The starting design is an antibody Fv with no reliably predicted position on its target, an Smr domain-containing protein from Lentisphaerota. All structures and binding effects here are computed, not measured.

Target: MSSKKNKKVMYHYDMELDLHGCNAEDAIVLLDRTILANENSSIMVIHGKGSGILRRAVRDFLKGNRFVRDVHYGEDINIIGADGITVVYTL

Starting design: VH: EVQLVQSGAEVKKPGSSVKVSCKASGGIFSLFYISWVRQAPGQGLEWMGGINLFTGAANYAQKFQGRVTITADESTSTAYMELSSLRSEDTAVYYCARKDITGPPYFKSWGQGTLVTVSS VL: NFMLTQPHSVSESPGKTVTISCTRSSGSIFDIFLYWYQQRPGSAPTTVIYRVSFRPSGVPDRFSGSIDSSSNSASLTISGLKTEDEADYYCQSTEIDTGYIVFGGGTKLTVL

Predicted starting complex, target first:
Amino acid sequence: MSSKKNKKVMYHYDMELDLHGCNAEDAIVLLDRTILANENSSIMVIHGKGSGILRRAVRDFLKGNRFVRDVHYGEDINIIGADGITVVYTL
Amino acid sequence: EVQLVQSGAEVKKPGSSVKVSCKASGGIFSLFYISWVRQAPGQGLEWMGGINLFTGAANYAQKFQGRVTITADESTSTAYMELSSLRSEDTAVYYCARKDITGPPYFKSWGQGTLVTVSS
Amino acid sequence: NFMLTQPHSVSESPGKTVTISCTRSSGSIFDIFLYWYQQRPGSAPTTVIYRVSFRPSGVPDRFSGSIDSSSNSASLTISGLKTEDEADYYCQSTEIDTGYIVFGGGTKLTVL
Repeated sequence: MSSKKNKKVMYHYDMELDLHGCNAEDAIVLLDRTILANENSSIMVIHGKGSGILRRAVRDFLKGNRFVRDVHYGEDINIIGADGITVVYTL
Repeated sequence: EVQLVQSGAEVKKPGSSVKVSCKASGGIFSLFYISWVRQAPGQGLEWMGGINLFTGAANYAQKFQGRVTITADESTSTAYMELSSLRSEDTAVYYCARKDITGPPYFKSWGQGTLVTVSS
Repeated sequence: NFMLTQPHSVSESPGKTVTISCTRSSGSIFDIFLYWYQQRPGSAPTTVIYRVSFRPSGVPDRFSGSIDSSSNSASLTISGLKTEDEADYYCQSTEIDTGYIVFGGGTKLTVL
């Protein structure tokens, strides 16, 4: 482990979107609906690691999305779930 | 506000199958995840599987893979769990539980439970 | 594949505090989401803690949850015990990559 000895952060967010069992097309439909329905909110998107297909689809969709204020990758913020999650902040 | 009402108790013989229903009232059925959990007499809770009602995809605990089938009928807002090749150790109360696919991430509603007794 | 191990029973007097542990047998406790359920006799379970430490609406703030990496465990703490807290308590995990659910063996809480 790195020289930084930190416990995983208990991240606070307004809601969760669980994409288990979704293919990429269905996941993007749910994600889009969730972003549009929840202004000024934080959403923990659970997509898993797997082959990376779902994770990439989610993260690609979020790039440049006009209703998204900010995106944090779980592995970058040391949160439980790490690279199996992405946190989205909506406008 | 969402209620889950399950089908009535059943008595089954070994080797047969049982299909338990779980009817939802309220909410948006296609946005639920329905989980099936059983509890043998005097024992703990055991997850069997669940179904994402948006995609129709089901997942199953490995112990039940091949014996359990979880389905749903959106027109009646009803989920089903069918367990085949019944044995006496399958005697249990079977619960359905739902969470919203979008929203606070916990099982908000549980059915009342369905007792399935397997005896010869 | 892993197990969640809980003590079989705990007891404590009204007004006191009890802690129920939930230990993951293999793999890090930080790789799963943790939930706690209360089940009274003859009733379906209800959620009292989700995602380690958060309470559903309507659950009293005397219920709290935590996690301890050194013992690879989660804990449910109930302060100001009331006789109505007498129930079975289950921890439950959701595996982040698969969505698979595992329950602990359950703990009977007696309030006496």

Binder residues carry H: (heavy chain) or L: (light chain), and target residues have no prefix. Numbering is sequential along each chain, not by an antibody scheme. Each round mutates the baseline, the best design so far.

## Round 1

Problem: What does H:P105S do to binding?

Solution: It greatly enhances predicted binding and is carried forward. The Fv settles into a defined position, with the backbone of this CDR-H3 serine hydrogen-bonding to E16. Proline, rigid and lacking an amide hydrogen, may have prevented that arrangement.

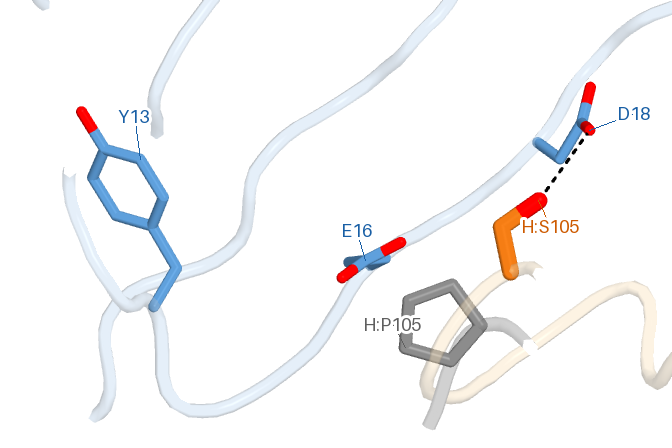
H:P105S near Y13, E16 and D18, with the old side chain gray, the new one orange and target residues blue. Dashes in these pictures mark polar contacts in a single prediction; the text follows the consensus of the predictions, so the two can differ.

## Round 2

Problem: Could H:I101Y, L:S53I, L:F54L and L:G99H weaken the interaction?

Solution: Yes, they likely weaken it severely, so the baseline stays. Previously, H:I101 paired backbones with D18, L:G99's backbone bonded to H20, L:F54 lay against M10, Y11 and H12, and L:S53 grazed M10. The variant cannot be placed reliably, and no single mutation can be blamed.

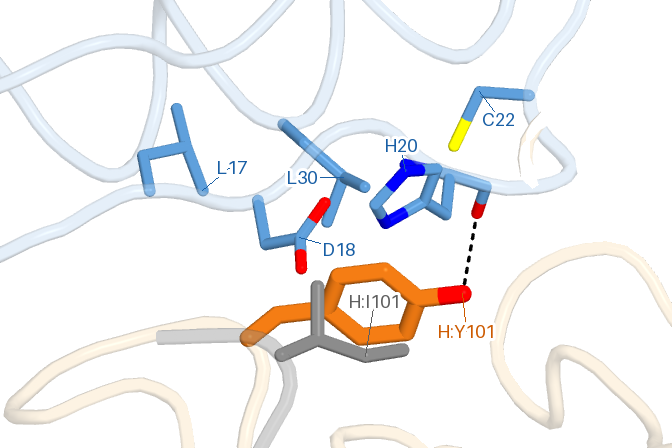
H:I101Y with L17, D18, H20, C22 and L30.

## Round 3

Problem: Is binding gained or reduced with L:V52F?

Solution: Predicted binding is gained by a wide margin, making this the baseline. In CDR-L2, valine rested on M10; phenylalanine reaches I80, while L:F33 picks up M10 and I85. The larger ring probably fills out this hydrophobic patch.

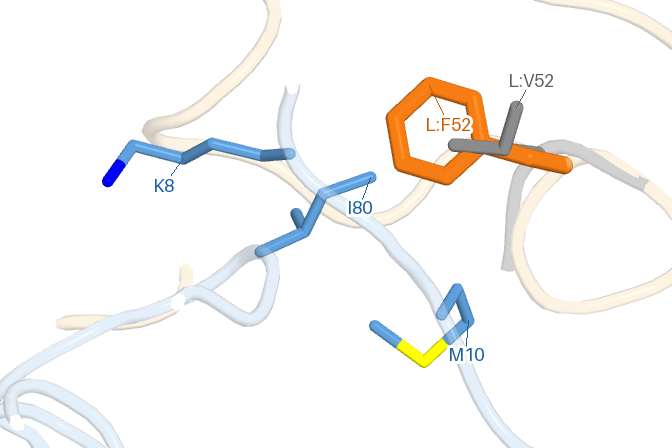
L:V52F with K8, M10 and I80.

## Round 4

Problem: Does binding rise after H:T55N, L:I96R, L:D97Y and L:G99A?

Solution: No, predicted binding falls sharply, and the set is dropped. H:N55 still bonds to G21 but loses threonine's packing on C22 and D26. L:R96 gives up I80, L:A99 loses the backbone bond to H20, and L:Y97 bonds to D83 instead of K49. Lost packing may contribute, though the effects are inseparable.

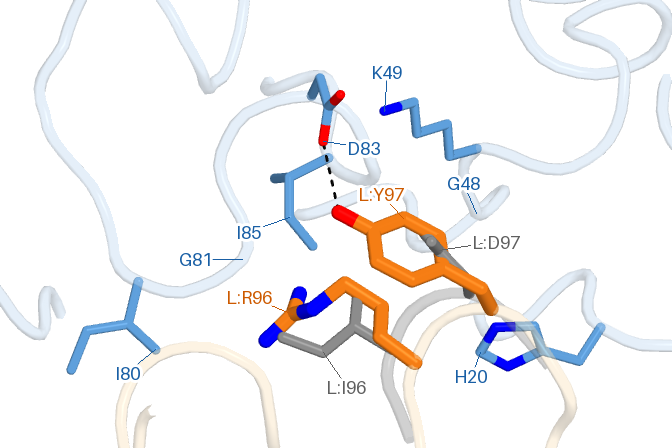
L:I96R and L:D97Y with H20, K49, I80 and D83.

## Round 5

Problem: Do H:S105N, L:F30N, L:R51S and L:D97G give better affinity than the baseline has?

Solution: No, predicted affinity is far poorer, and none is kept. L:S51 loses arginine's salt bridge to E16, bond to Y11 and packing on M10 and M44. L:N30 leaves K8 and I80, L:G97 trades K49 for H20, and H:N105 bonds to E16 by side chain instead of backbone. The whole Fv shifts, breaking CDR-H2 contacts with H20, G21 and C22.

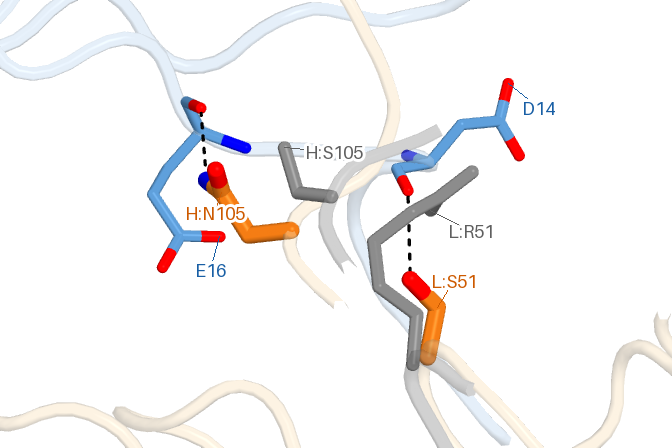
L:R51S and H:S105N near D14 and E16, with the old binder laid onto the new pose.

## Round 6

Problem: Suppose H:P104R is introduced. What happens to binding?

Solution: Predicted binding stays put, as does the baseline. Proline only brushed E16, whereas arginine forms a salt bridge with it and hydrogen-bonds to H12 and the backbones of Y13 and D14. L:R51 loses M10, but the contacts do not clearly explain why the added bonds bring no gain.

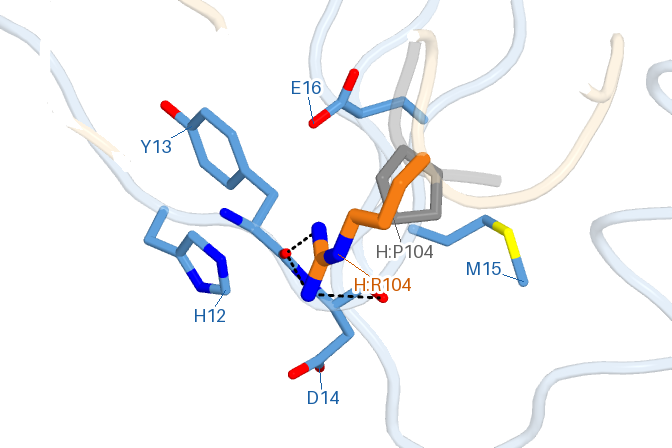
H:P104R with H12, Y13, D14 and E16.

## Round 7

Problem: What do H:A57S, L:F33M, L:D97L and L:G99P do to binding?

Solution: They badly impair predicted binding and are discarded. No dependable placement remains. L:F33 had covered M10, M44, I46, I80 and I85, L:D97 and L:G99 had bonded to K49 and H20, and H:A57 had skimmed G21. Losing the ring or stiffening CDR-L3 with proline could each matter.

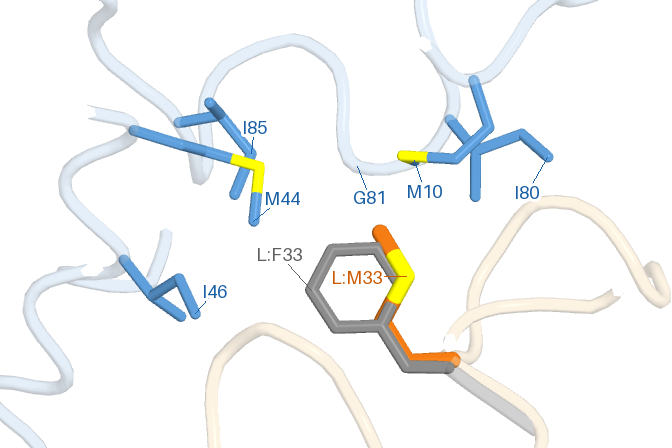
L:F33M among M10, M44, I46, I80 and I85, with the variant laid onto the earlier pose.

## Round 8

Problem: Could H:F54Q, H:T55Q, L:F52I and L:G99N weaken the interaction?

Solution: Yes, a large weakening is predicted, and the baseline holds. H:Q54 touches C22 instead of D26, V29 and L30; L:I52 trades I80 for M10; and L:N99 loses the backbone bond to H20. New bonds from H:Q55 to N23 and D26 apparently cannot compensate.

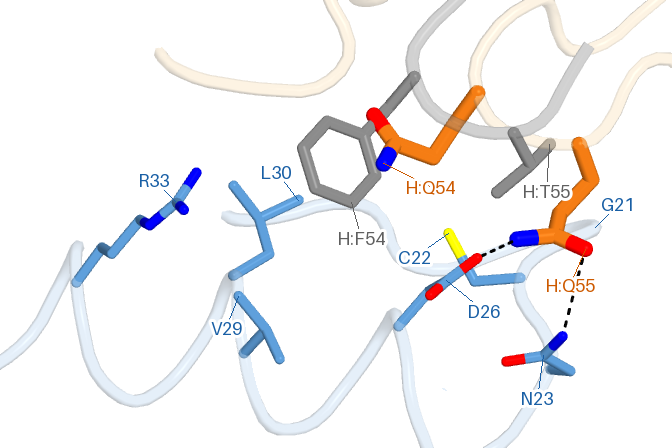
H:T55Q and H:F54Q with C22, N23, D26, V29 and L30.

## Round 9

Problem: Is binding gained or reduced with H:F32L, H:T102I, H:P104R and L:F30D?

Solution: A gain is predicted, and all four enter the baseline. H:I102 packs against T34, which threonine only grazed, and H:I101 gains L30. H:R104 bonds as in round 6, L:D30 keeps K8 but leaves I80, and H:L32, like its predecessor, makes no lasting contact. Better packing on the target helix is a plausible cause, but is not isolated.

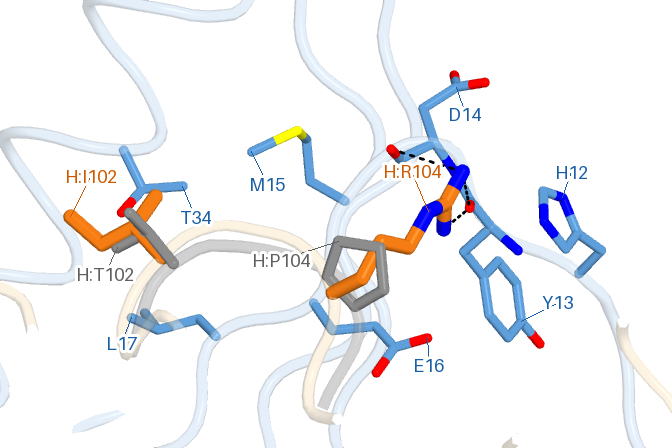
H:T102I and H:P104R with H12, D14, E16 and T34.

## Round 10

Problem: Does binding rise after H:F54P, H:A57S, H:G103A and H:R104P?

Solution: No, computed binding falls steeply, so the baseline stands. H:P54 merely brushes L30 where phenylalanine covered D26, V29 and L30, and H:S57 loosens from G21. H:A103 preserves backbone pairing with E16, while H:P104 sheds arginine's bonds. Since arginine alone added little, the lost ring seems a likelier contributor.

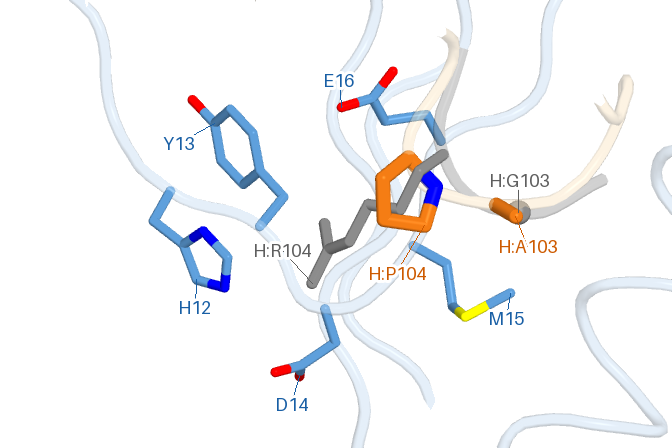
H:R104P and H:G103A with H12, Y13, D14 and E16.

## Round 11

Problem: Does L:Y50F give better affinity than the baseline has?

Solution: No, expected affinity is about equal, and tyrosine stays. Without its hydroxyl, this framework residue loses a hydrogen bond to H12 and only skims H12 and E16, suggesting that the bond is worth little.

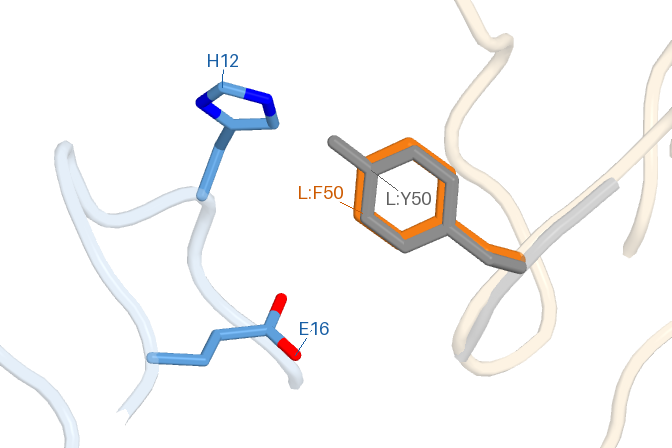
L:Y50F with H12 and E16.

## Round 12

Problem: If H:I101L is introduced, what happens to binding?

Solution: Modelled binding holds level, and isoleucine is retained. Leucine loses the packing on L30 but preserves backbone pairing with D18, which may be the more important contact.

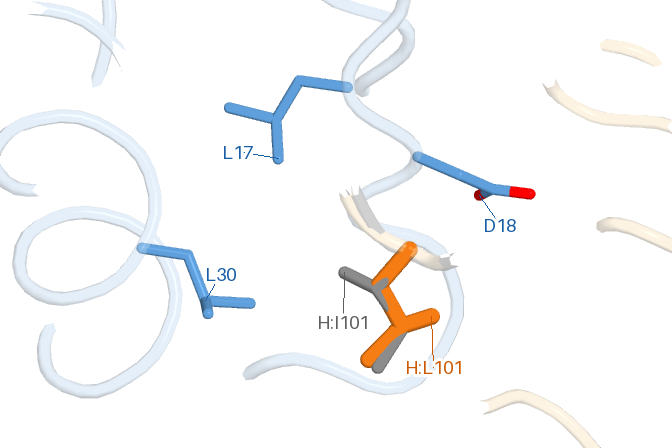
H:I101L with L17, D18 and L30.

## Round 13

Problem: What does L:D97G do to binding?

Solution: It leaves predicted binding essentially unchanged and is not adopted. Glycine loses aspartate's packing on K49 and its bond to that backbone, and L:I96 releases H20 and G81. A new bond from H:Y33 to H20 may offset these losses.

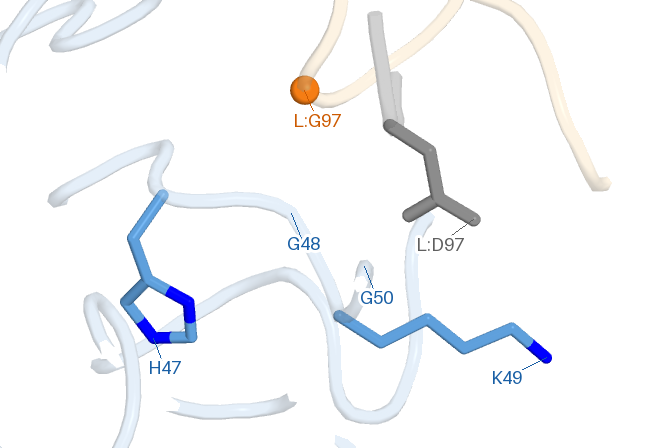
L:D97G with H47, G48, K49 and G50.

## Round 14

Problem: Could H:R104F weaken the interaction?

Solution: Unlikely; it is predicted to stay similar, and arginine remains. Phenylalanine replaces the salt bridge and hydrogen bonds with packing along D14, M15 and E16, so positive charge seems unnecessary here.

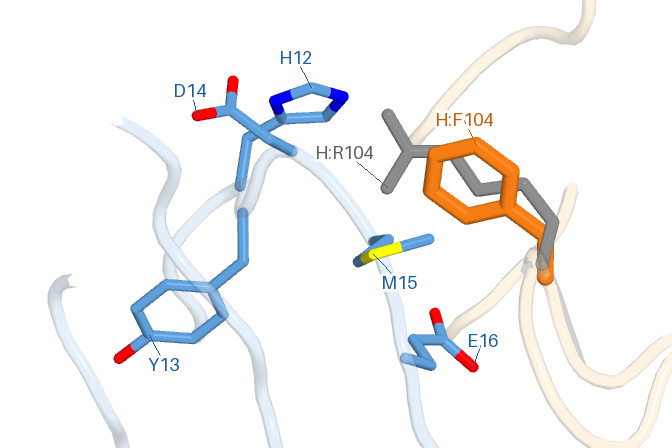
H:R104F with H12, D14, M15 and E16.

## Round 15

Problem: Is binding gained or reduced with H:I101Y?

Solution: Predicted binding is reduced, so the baseline stays. Tyrosine keeps the backbone bond to D18 but leans on D18 instead of L30, while H:I102 loses T34 and H:A57 loses G21. Since leucine also loses L30 yet is tolerated, the ring's bulk probably disturbs the surrounding fit.

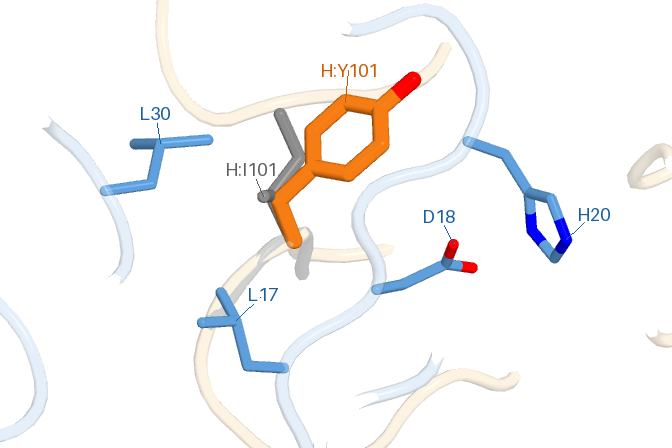
H:I101Y with L17, D18, H20 and L30.

## Round 16

Problem: Does binding rise after L:I32L?

Solution: No, computed binding stays flat, and the mutation is set aside. Either isomer at this CDR-L1 position makes only glancing contact with I80, so its branching presumably matters little.

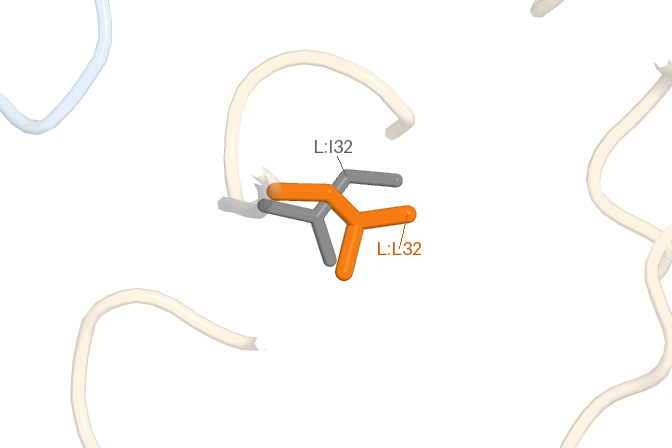
L:I32L, with no target residue close enough to draw.

## Round 17

Problem: Does H:R104S give better affinity than the baseline has?

Solution: No, predicted affinity is about equal, leaving the baseline in place. Serine scarcely reaches E16 and loses all of arginine's bonds, while the H:S105 side chain switches from D18 to E16. Those bonds may do little more than repay the cost of shedding water.

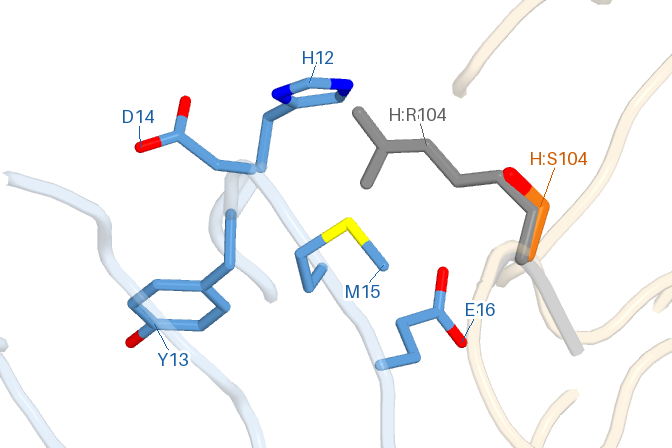
H:R104S with H12, Y13, D14 and E16.

## Round 18

Problem: Suppose H:R104G, L:D30E, L:Y100F and L:I101M are introduced. What happens to binding?

Solution: Predicted binding stays about the same, and none is carried forward. Glycine forfeits arginine's bonds, L:E30 adds one to the backbone of K8, and H:I102 gains L30. H:S105 releases D18 and holds E16 by side chain instead of backbone. The two CDR-L3 positions have no persistent target contact before or after.

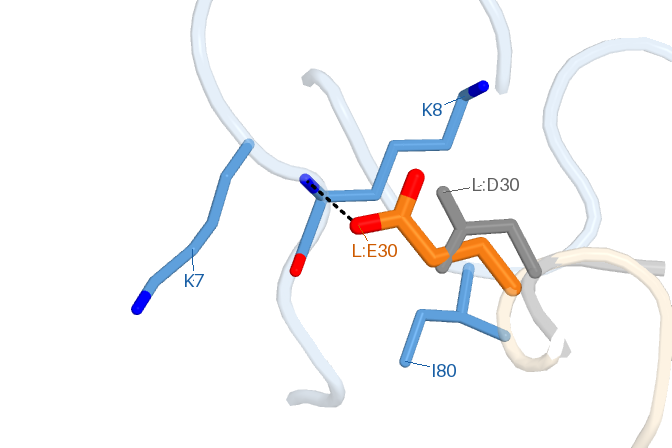
L:D30E with K7, K8 and I80.

## The best design

The round 9 design ranks best, with predicted binding far above the start. It carries H:F32L, H:T102I, H:P104R, H:P105S, L:F30D and L:V52F.

Final design: VH: EVQLVQSGAEVKKPGSSVKVSCKASGGIFSLLYISWVRQAPGQGLEWMGGINLFTGAANYAQKFQGRVTITADESTSTAYMELSSLRSEDTAVYYCARKDIIGRSYFKSWGQGTLVTVSS VL: NFMLTQPHSVSESPGKTVTISCTRSSGSIDDIFLYWYQQRPGSAPTTVIYRFSFRPSGVPDRFSGSIDSSSNSASLTISGLKTEDEADYYCQSTEIDTGYIVFGGGTKLTVL

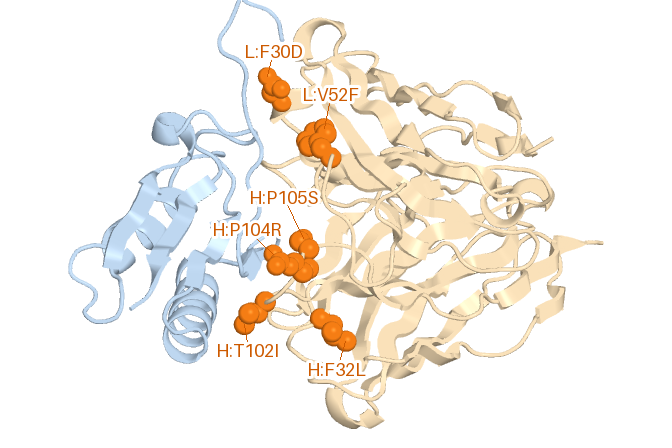
The final complex, with the target pale blue, the binder pale orange and side chains that differ from the start as orange spheres.

## What the target wants

The predictions favor a CDR-H3 that lies along the target strand, with backbone bonds from H:I101 to D18 and from H:G103 and H:S105 to E16, plus a salt bridge from H:K99 to D18. They prefer serine to proline at H:105, and isoleucine or leucine to tyrosine at H:101.

They also favor aromatic rings on the hydrophobic patches. The clearest case is L:F52, against M10 and I80. L:F33 on M44, I46, I80 and I85, L:F54 on M10 to H12, and H:F54 on the helix also look worth keeping, as do L:R51 at E16 and L:G99 at H20. Every variant replacing one of these five fares far worse, although always alongside other mutations.

H:104 tolerates very different side chains, and the hydrogen bonds of L:Y50 and L:D97 each appear dispensable. For predicted binding, the changes to avoid are proline at H:105, a bulky ring at H:101, and combinations that remove those aromatic contacts or enlarge L:G99.